Editing a nanobody against a Caldanaerobius DUF370 protein

The target is a DUF370 domain-containing protein from Caldanaerobius. Its site spans helices, strands and loops, mixing hydrophobic side chains with polar and charged ones.

Target sequence: MFLHLVETKDIALKDVIAILDIDSFNNAECNIELLRHALINGRVEKLSDEESKSVIIANVDGKQVVYFSPFSSITLYKRAYIVDELNIL

Starting nanobody: EVQLVESGGGLVQAGESLRLSCAASGSIKGVLFTGWYRQPPGKQREGVAAITKGGSTVYAESVKGRFAISKANAKNTVYLQMNSLRPEDTAVYYCKVYTRKAIYWGQGTQVTVSS

Folding the sequences together gives this model.
């Protein structure tokens, strides 16, 4: 089961740890130590040339990755719910 | 096009200090975080330190306690203070600024630490 992020990127729903609003990433409330490995190892990918609105934290093949997405966190959560509902059926 | 310029590199002896600076050639809006990365001779680029817009910092284990990342918001500049330098810290040091709209790199500054 996959979450569609952008035209060229899908991610397995099981690999998604969190979807954050971009302003939460800017605030001190973000758990920066959780993201340390991704930030330090450069596993941070901007998914679009458009302005980023959300941050996706994932664990892909045992490696932490952070994506900056042009879609709102609400839009991405709705996409994840739709995929999950289809799989229940 | 905004460019990042690293400065402050050079040749130093083990145990000495250097301060690197990362300055933008123009205004950068929407900064999320700035990272310092390094590429040792013949090795892959590795992360050193990062600082968020809100001032939170993270460090690679190999530099924790010796290096300090900071920023001067009034100057739009991010610094890397490197203390107790070791020969294994020899590398080209790069800064990278992640923004809501784009990611910017510098061209790098050479740091060479002799024993």

All structures and binding effects here are computed, not measured in a laboratory. Numbering is sequential along each chain, not by an antibody scheme, and residues belong to the binder unless marked as the target's.

At the start, Leu32 and Phe33 in CDR1, Val58 in CDR2 and Tyr98 in CDR3 cover hydrophobic target residues, while Arg100 meets acidic ones. This nanobody is the current lead until a design improves on it, and only then are edits carried forward.

What does Val58→Gln do in CDR2?

Prediction: It is expected to reduce affinity greatly. Val58 rests against target Ile32, Arg36 and Ile40, whereas the variant cannot be placed reliably. A longer, polar side chain probably fits poorly here.

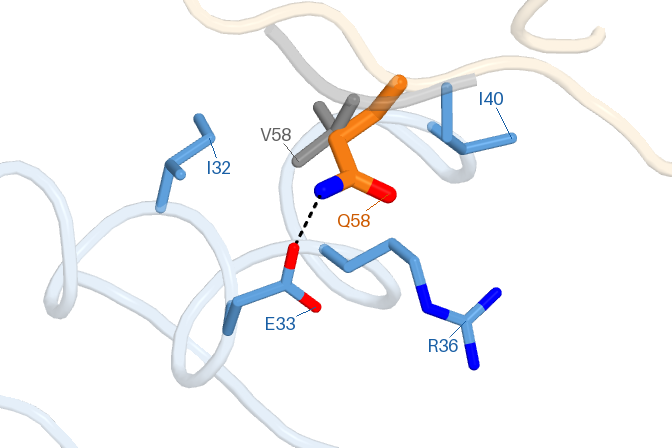
Val58→Gln beside target Ile32, Glu33, Arg36 and Ile40, with the old side chain gray, the new one orange and target residues blue. In every panel, a dashed line is a polar contact in that particular model; only those that persist from model to model count as bonds in the text.

What follows from Lys53→Thr + Tyr59→Leu in CDR2?

Prediction: Predicted affinity is about the same. Position 53 trades a faint contact with target Asn26 for one with target Phe25, and position 59 loses only marginal contacts.

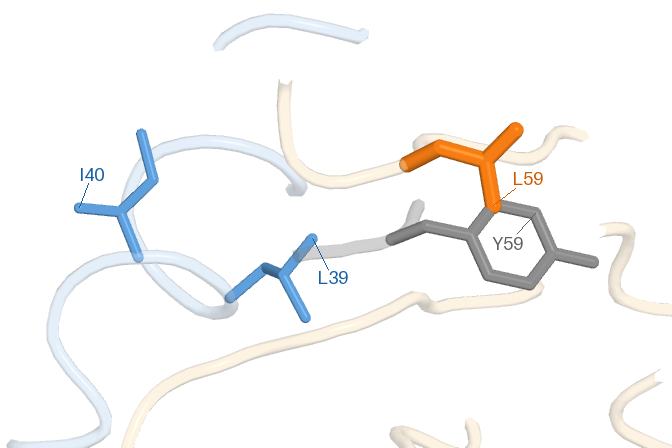
Tyr59→Leu near target Leu39 and Ile40.

How does Tyr59→Phe fare?

Prediction: It is expected to leave affinity essentially unchanged. A backbone hydrogen bond forms with target Arg36, but Lys64 comes near that same positive residue, perhaps offsetting the gain.

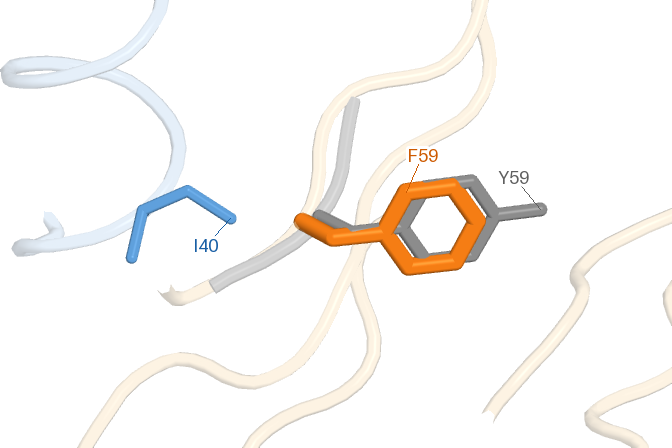
Tyr59→Phe near target Ile40.

What about Thr99→Ser in CDR3?

Prediction: Binding is predicted to hold steady. Either residue only grazes target Lys46, so threonine's methyl group seems dispensable.

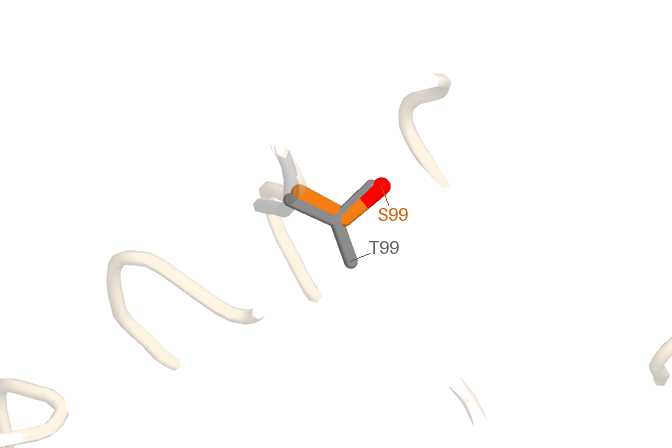
Thr99→Ser, with no target residue close enough to draw.

What happens with Arg100→Met + Ile103→Lys in CDR3?

Prediction: Predicted affinity is much lower, and no dependable binding arrangement emerges. Methionine cannot reproduce Arg100's salt bridges to target Asp23 and Glu51, and Lys103 puts positive charge where isoleucine lay against target Lys46. Either could be responsible.

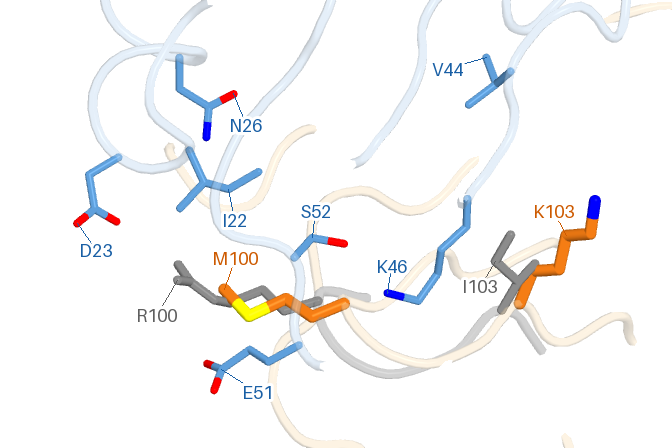
Arg100→Met + Ile103→Lys among target Ile22, Asp23, Lys46, Glu51 and Ser52.

How does CDR1 respond to Leu32→Asp + Phe33→Tyr?

Prediction: The pair is predicted to weaken binding sharply, leaving the nanobody's placement uncertain. Leu32 contacts target Ile22, Phe25 and Phe68, and Phe33 contacts target Leu39, Val44 and Phe68. Burying a charge and a hydroxyl on this oily surface is probably costly, though their effects cannot be separated.

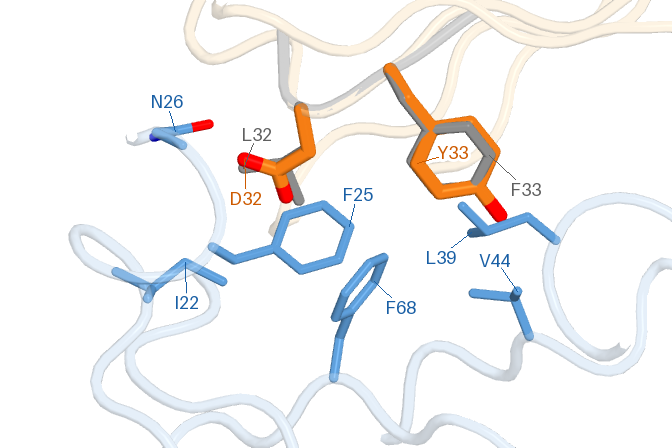
Leu32→Asp + Phe33→Tyr, laid onto the current lead's pose, near target Ile22, Phe25, Leu39, Val44 and Phe68.

What comes of Val31→Leu + Ser56→Ile, in CDR1 and CDR2?

Prediction: These edits are predicted to diminish binding. Val31 only brushes target Asn26, while Ser56 sits against target Ile32. The variant has no trustworthy modelled position, so crowding by the larger side chains is only a possibility.

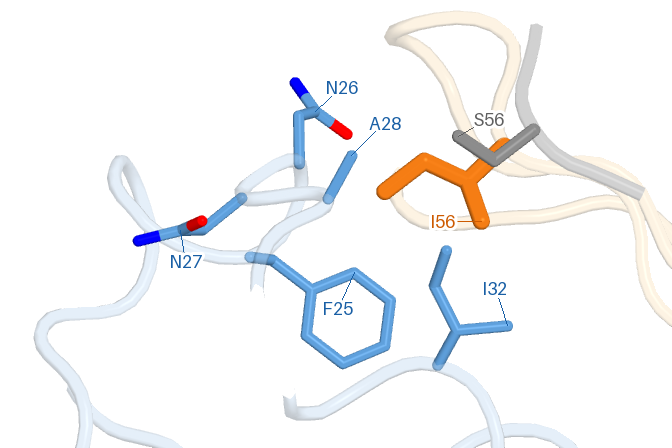
Ser56→Ile near target Phe25, Asn26, Asn27, Ala28 and Ile32.

And Val31→Leu + Ser56→Asn?

Prediction: Expected affinity roughly matches the current lead's. Leu31 stays peripheral, and Asn56 keeps the contact with target Ile32. Since Leu31 appears in both designs, the previous loss likely traces to the branched, nonpolar Ile56.

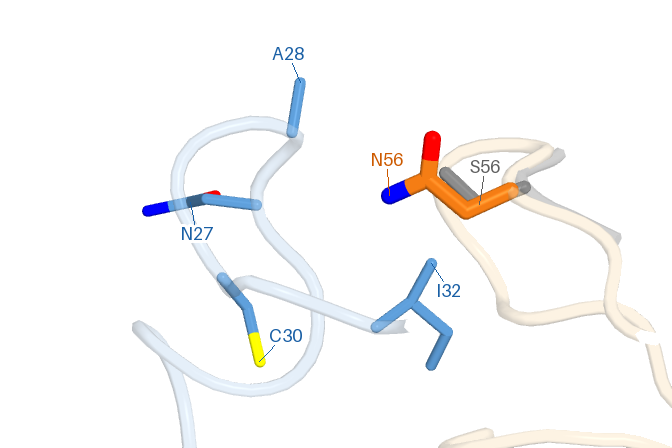
Ser56→Asn near target Asn27, Ala28, Cys30 and Ile32.

What is the effect of Thr57→Val + Ile103→Val?

Prediction: Little change in affinity is expected. Position 57 loses glancing contacts with target Ile32 and Glu33, and the shorter Val103 no longer holds against target Lys46. These contacts appear expendable here.

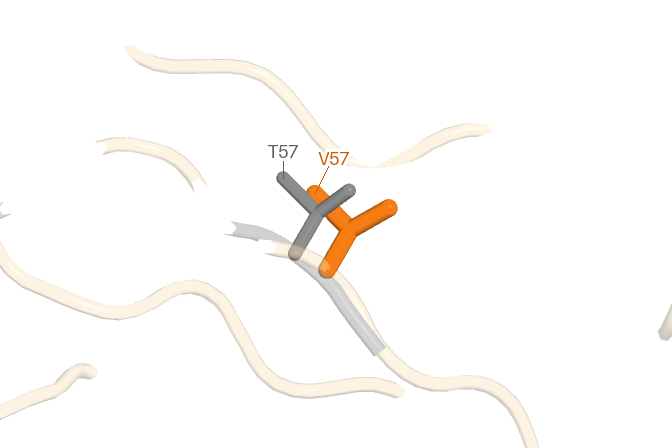
Thr57→Val, with no target residue within drawing range.

What does Thr52→Gly do in CDR2?

Prediction: It is expected to enhance affinity, and this design becomes the current lead. Position 52 largely gives up target Ile32, but Lys53 now meets target Asn26, and Ser56 reaches target Asn31 and hydrogen-bonds to the backbone of target Cys30. Removing the side chain may let CDR2 settle against this target loop, although Phe33, Ser56 and Val58 lose some packing.

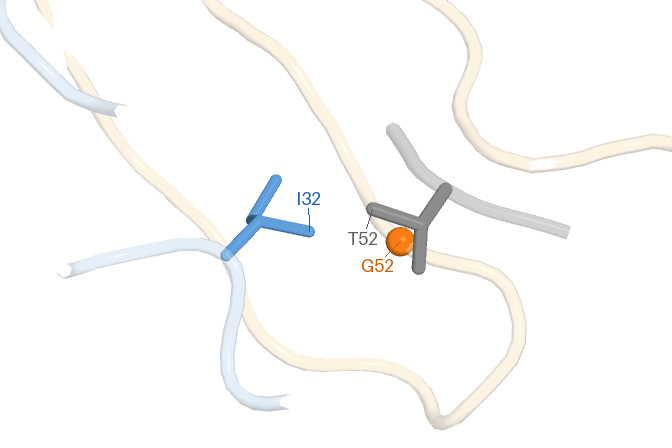
Thr52→Gly beside target Ile32.

How does Val58→Thr compare?

Prediction: Predicted affinity is similar. Threonine keeps valine's contacts with target Ile32, Glu33 and Arg36 and adds a hydrogen bond to that glutamate, while other bonds, including Glu61's salt bridge to target Arg36, disappear. Its valine-like shape may explain why it is tolerated where glutamine is not.

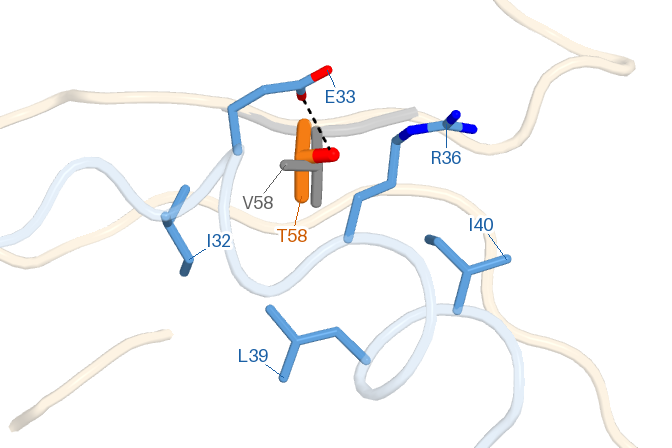
Val58→Thr among target Ile32, Glu33, Arg36, Leu39 and Ile40.

What does Thr99→Ser do with Gly52 present?

Prediction: Again, no real shift in binding is predicted. Both residues merely skim target Phe68.

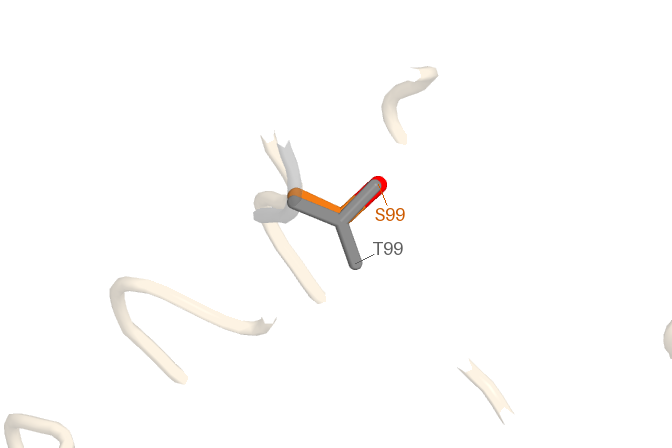
Thr99→Ser, with no target residue near enough to show.

What results from Gly52→Phe + Ala102→Glu?

Prediction: Predicted affinity is lower. Phe52 gains target Phe25, Ile32, Arg36 and Leu39, but Phe33 loses target Phe68, Lys53 loses target Asn26, and Gly47 loses its backbone hydrogen bond with target Ile40. The ring may displace its neighbours, though Glu102, still only grazing target Lys46, could contribute.

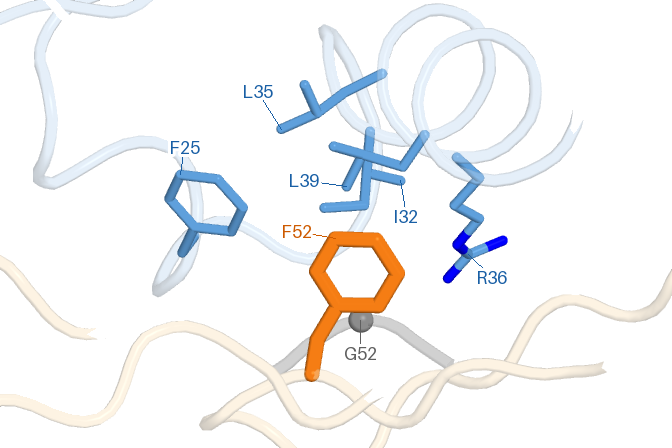
Gly52→Phe among target Phe25, Ile32, Leu35, Arg36 and Leu39.

What about Tyr98→Phe in CDR3?

Prediction: Affinity is expected to stay level. Both rings lie against target Val44 and Phe68, suggesting that the hydroxyl adds little.

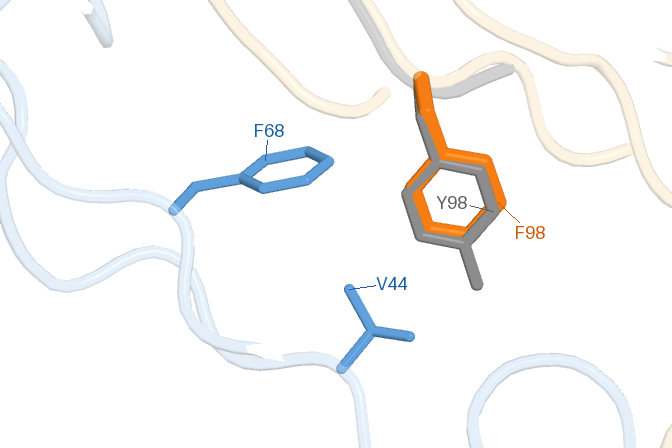
Tyr98→Phe beside target Val44 and Phe68.

How does Lys53→Ser + Gly54→Lys fare in CDR2?

Prediction: The pair is predicted to strengthen binding and joins Gly52 in the current lead. Where Lys53 simply leaned on target Asn26, Ser53 hydrogen-bonds to its backbone and side chain. Lys54 lies along target Asn27, whereas glycine scarcely reached target Ala28. Polar side chains plausibly suit this asparagine-rich stretch, but neither edit can be credited alone.

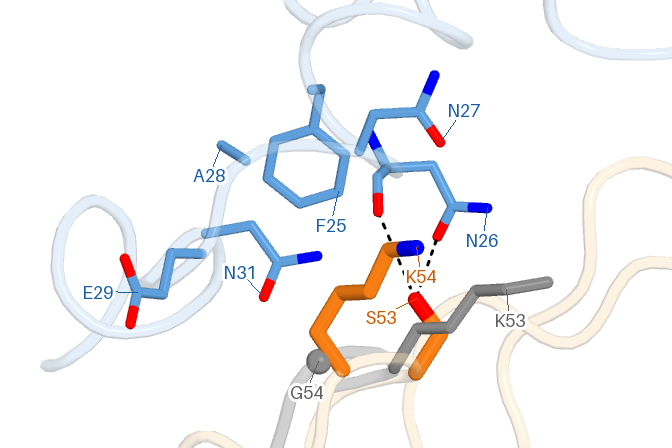
Lys53→Ser + Gly54→Lys near target Asn26, Asn27, Ala28 and Glu29.

What happens with Tyr98→Phe + Ile103→Val?

Prediction: Together they are predicted to boost binding, and both enter the current lead. Position 98, which now touches only target Val44 as tyrosine, adds target Lys46 and Phe68, while Val103 retains target Lys46. Tyr37, Arg100 and Lys101 gain hydrogen bonds involving backbone atoms. Each edit appears earlier in a neutral design, so the benefit may depend on their pairing or on the altered CDR2.

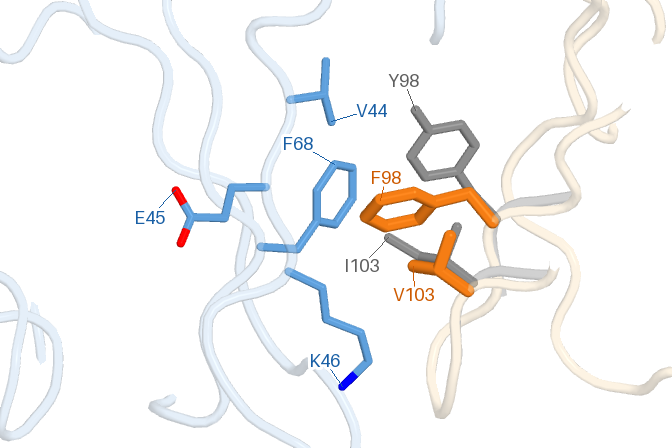
Tyr98→Phe + Ile103→Val beside target Val44, Glu45, Lys46 and Phe68.

What follows from Lys54→Gly + Phe98→Tyr?

Prediction: This design is expected to reduce affinity substantially. Gly54 loses target Asn27, and nearby Ser56 loses target Cys30 and its hydrogen bond to target Asn31. Tyr98 keeps only target Val44. Loosening both loops at once may explain the size of the drop.

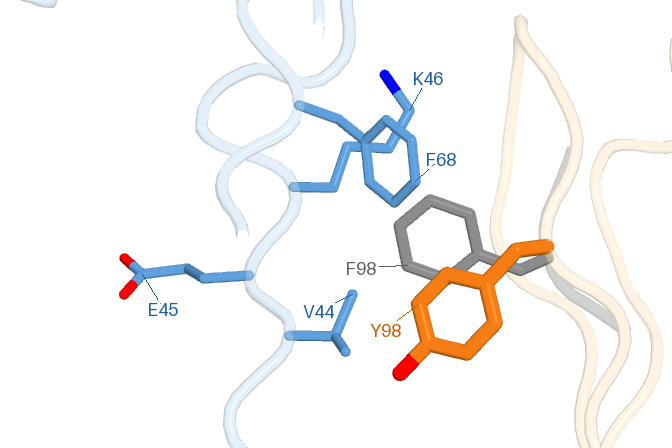
Phe98→Tyr beside target Val44, Glu45, Lys46 and Phe68.

How does Phe98→Tyr + Val103→Phe compare?

Prediction: Predicted affinity is about equal, so the current lead stays. Tyr98 exchanges target Lys46 and Phe68 for target Leu39, while Phe103 spreads over target Val44, Glu45, Lys46 and Phe68. The new ring may compensate for Tyr98, or the previous drop may owe more to losing Lys54.

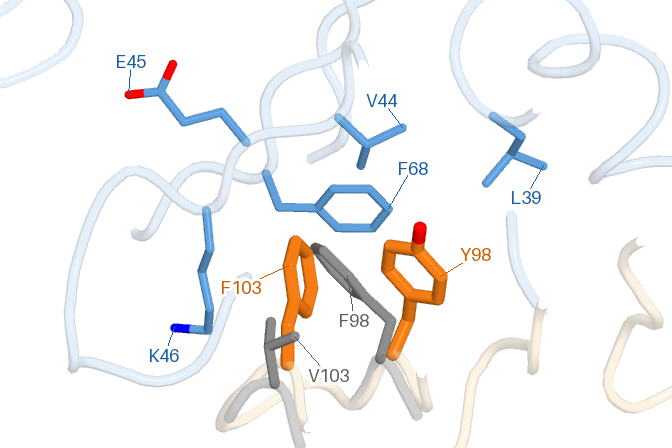
Phe98→Tyr + Val103→Phe among target Leu39, Val44, Glu45, Lys46 and Phe68.

The best design overall carries Thr52→Gly + Lys53→Ser + Gly54→Lys + Tyr98→Phe + Ile103→Val. Its predicted affinity is much higher than the starting nanobody's, and its interface is modelled with moderate confidence.

Final sequence: EVQLVESGGGLVQAGESLRLSCAASGSIKGVLFTGWYRQPPGKQREGVAAIGSKGSTVYAESVKGRFAISKANAKNTVYLQMNSLRPEDTAVYYCKVFTRKAVYWGQGTQVTVSS

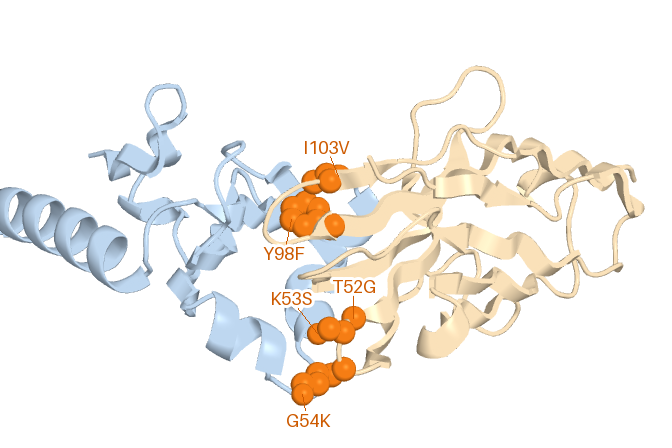
The final complex, with the target pale blue, the binder pale orange and side chains that differ from the start as orange spheres.

For this target, the predictions favor a hydrophobic centre, with Leu32, Phe33 and Phe98 covering target Ile22, Ile32, Leu39, Val44 and Phe68, and a nonpolar residue at 103 against target Lys46. Arg100 supplies a positive partner for target Asp23, while framework Tyr37 and Gly47 hydrogen-bond to the backbone of target Leu39 and Ile40. In CDR2, they favor glycine at 52, Ser53 with Lys54 facing target Asn26 and Asn27, a small polar residue at 56, and compact valine or threonine at 58.

The predictions argue against Gln58 and probably Ile56. They also disfavor Asp32 with Tyr33, Met100 with Lys103, Phe52 with Glu102, and Gly54 with Tyr98, each judged only as a pair.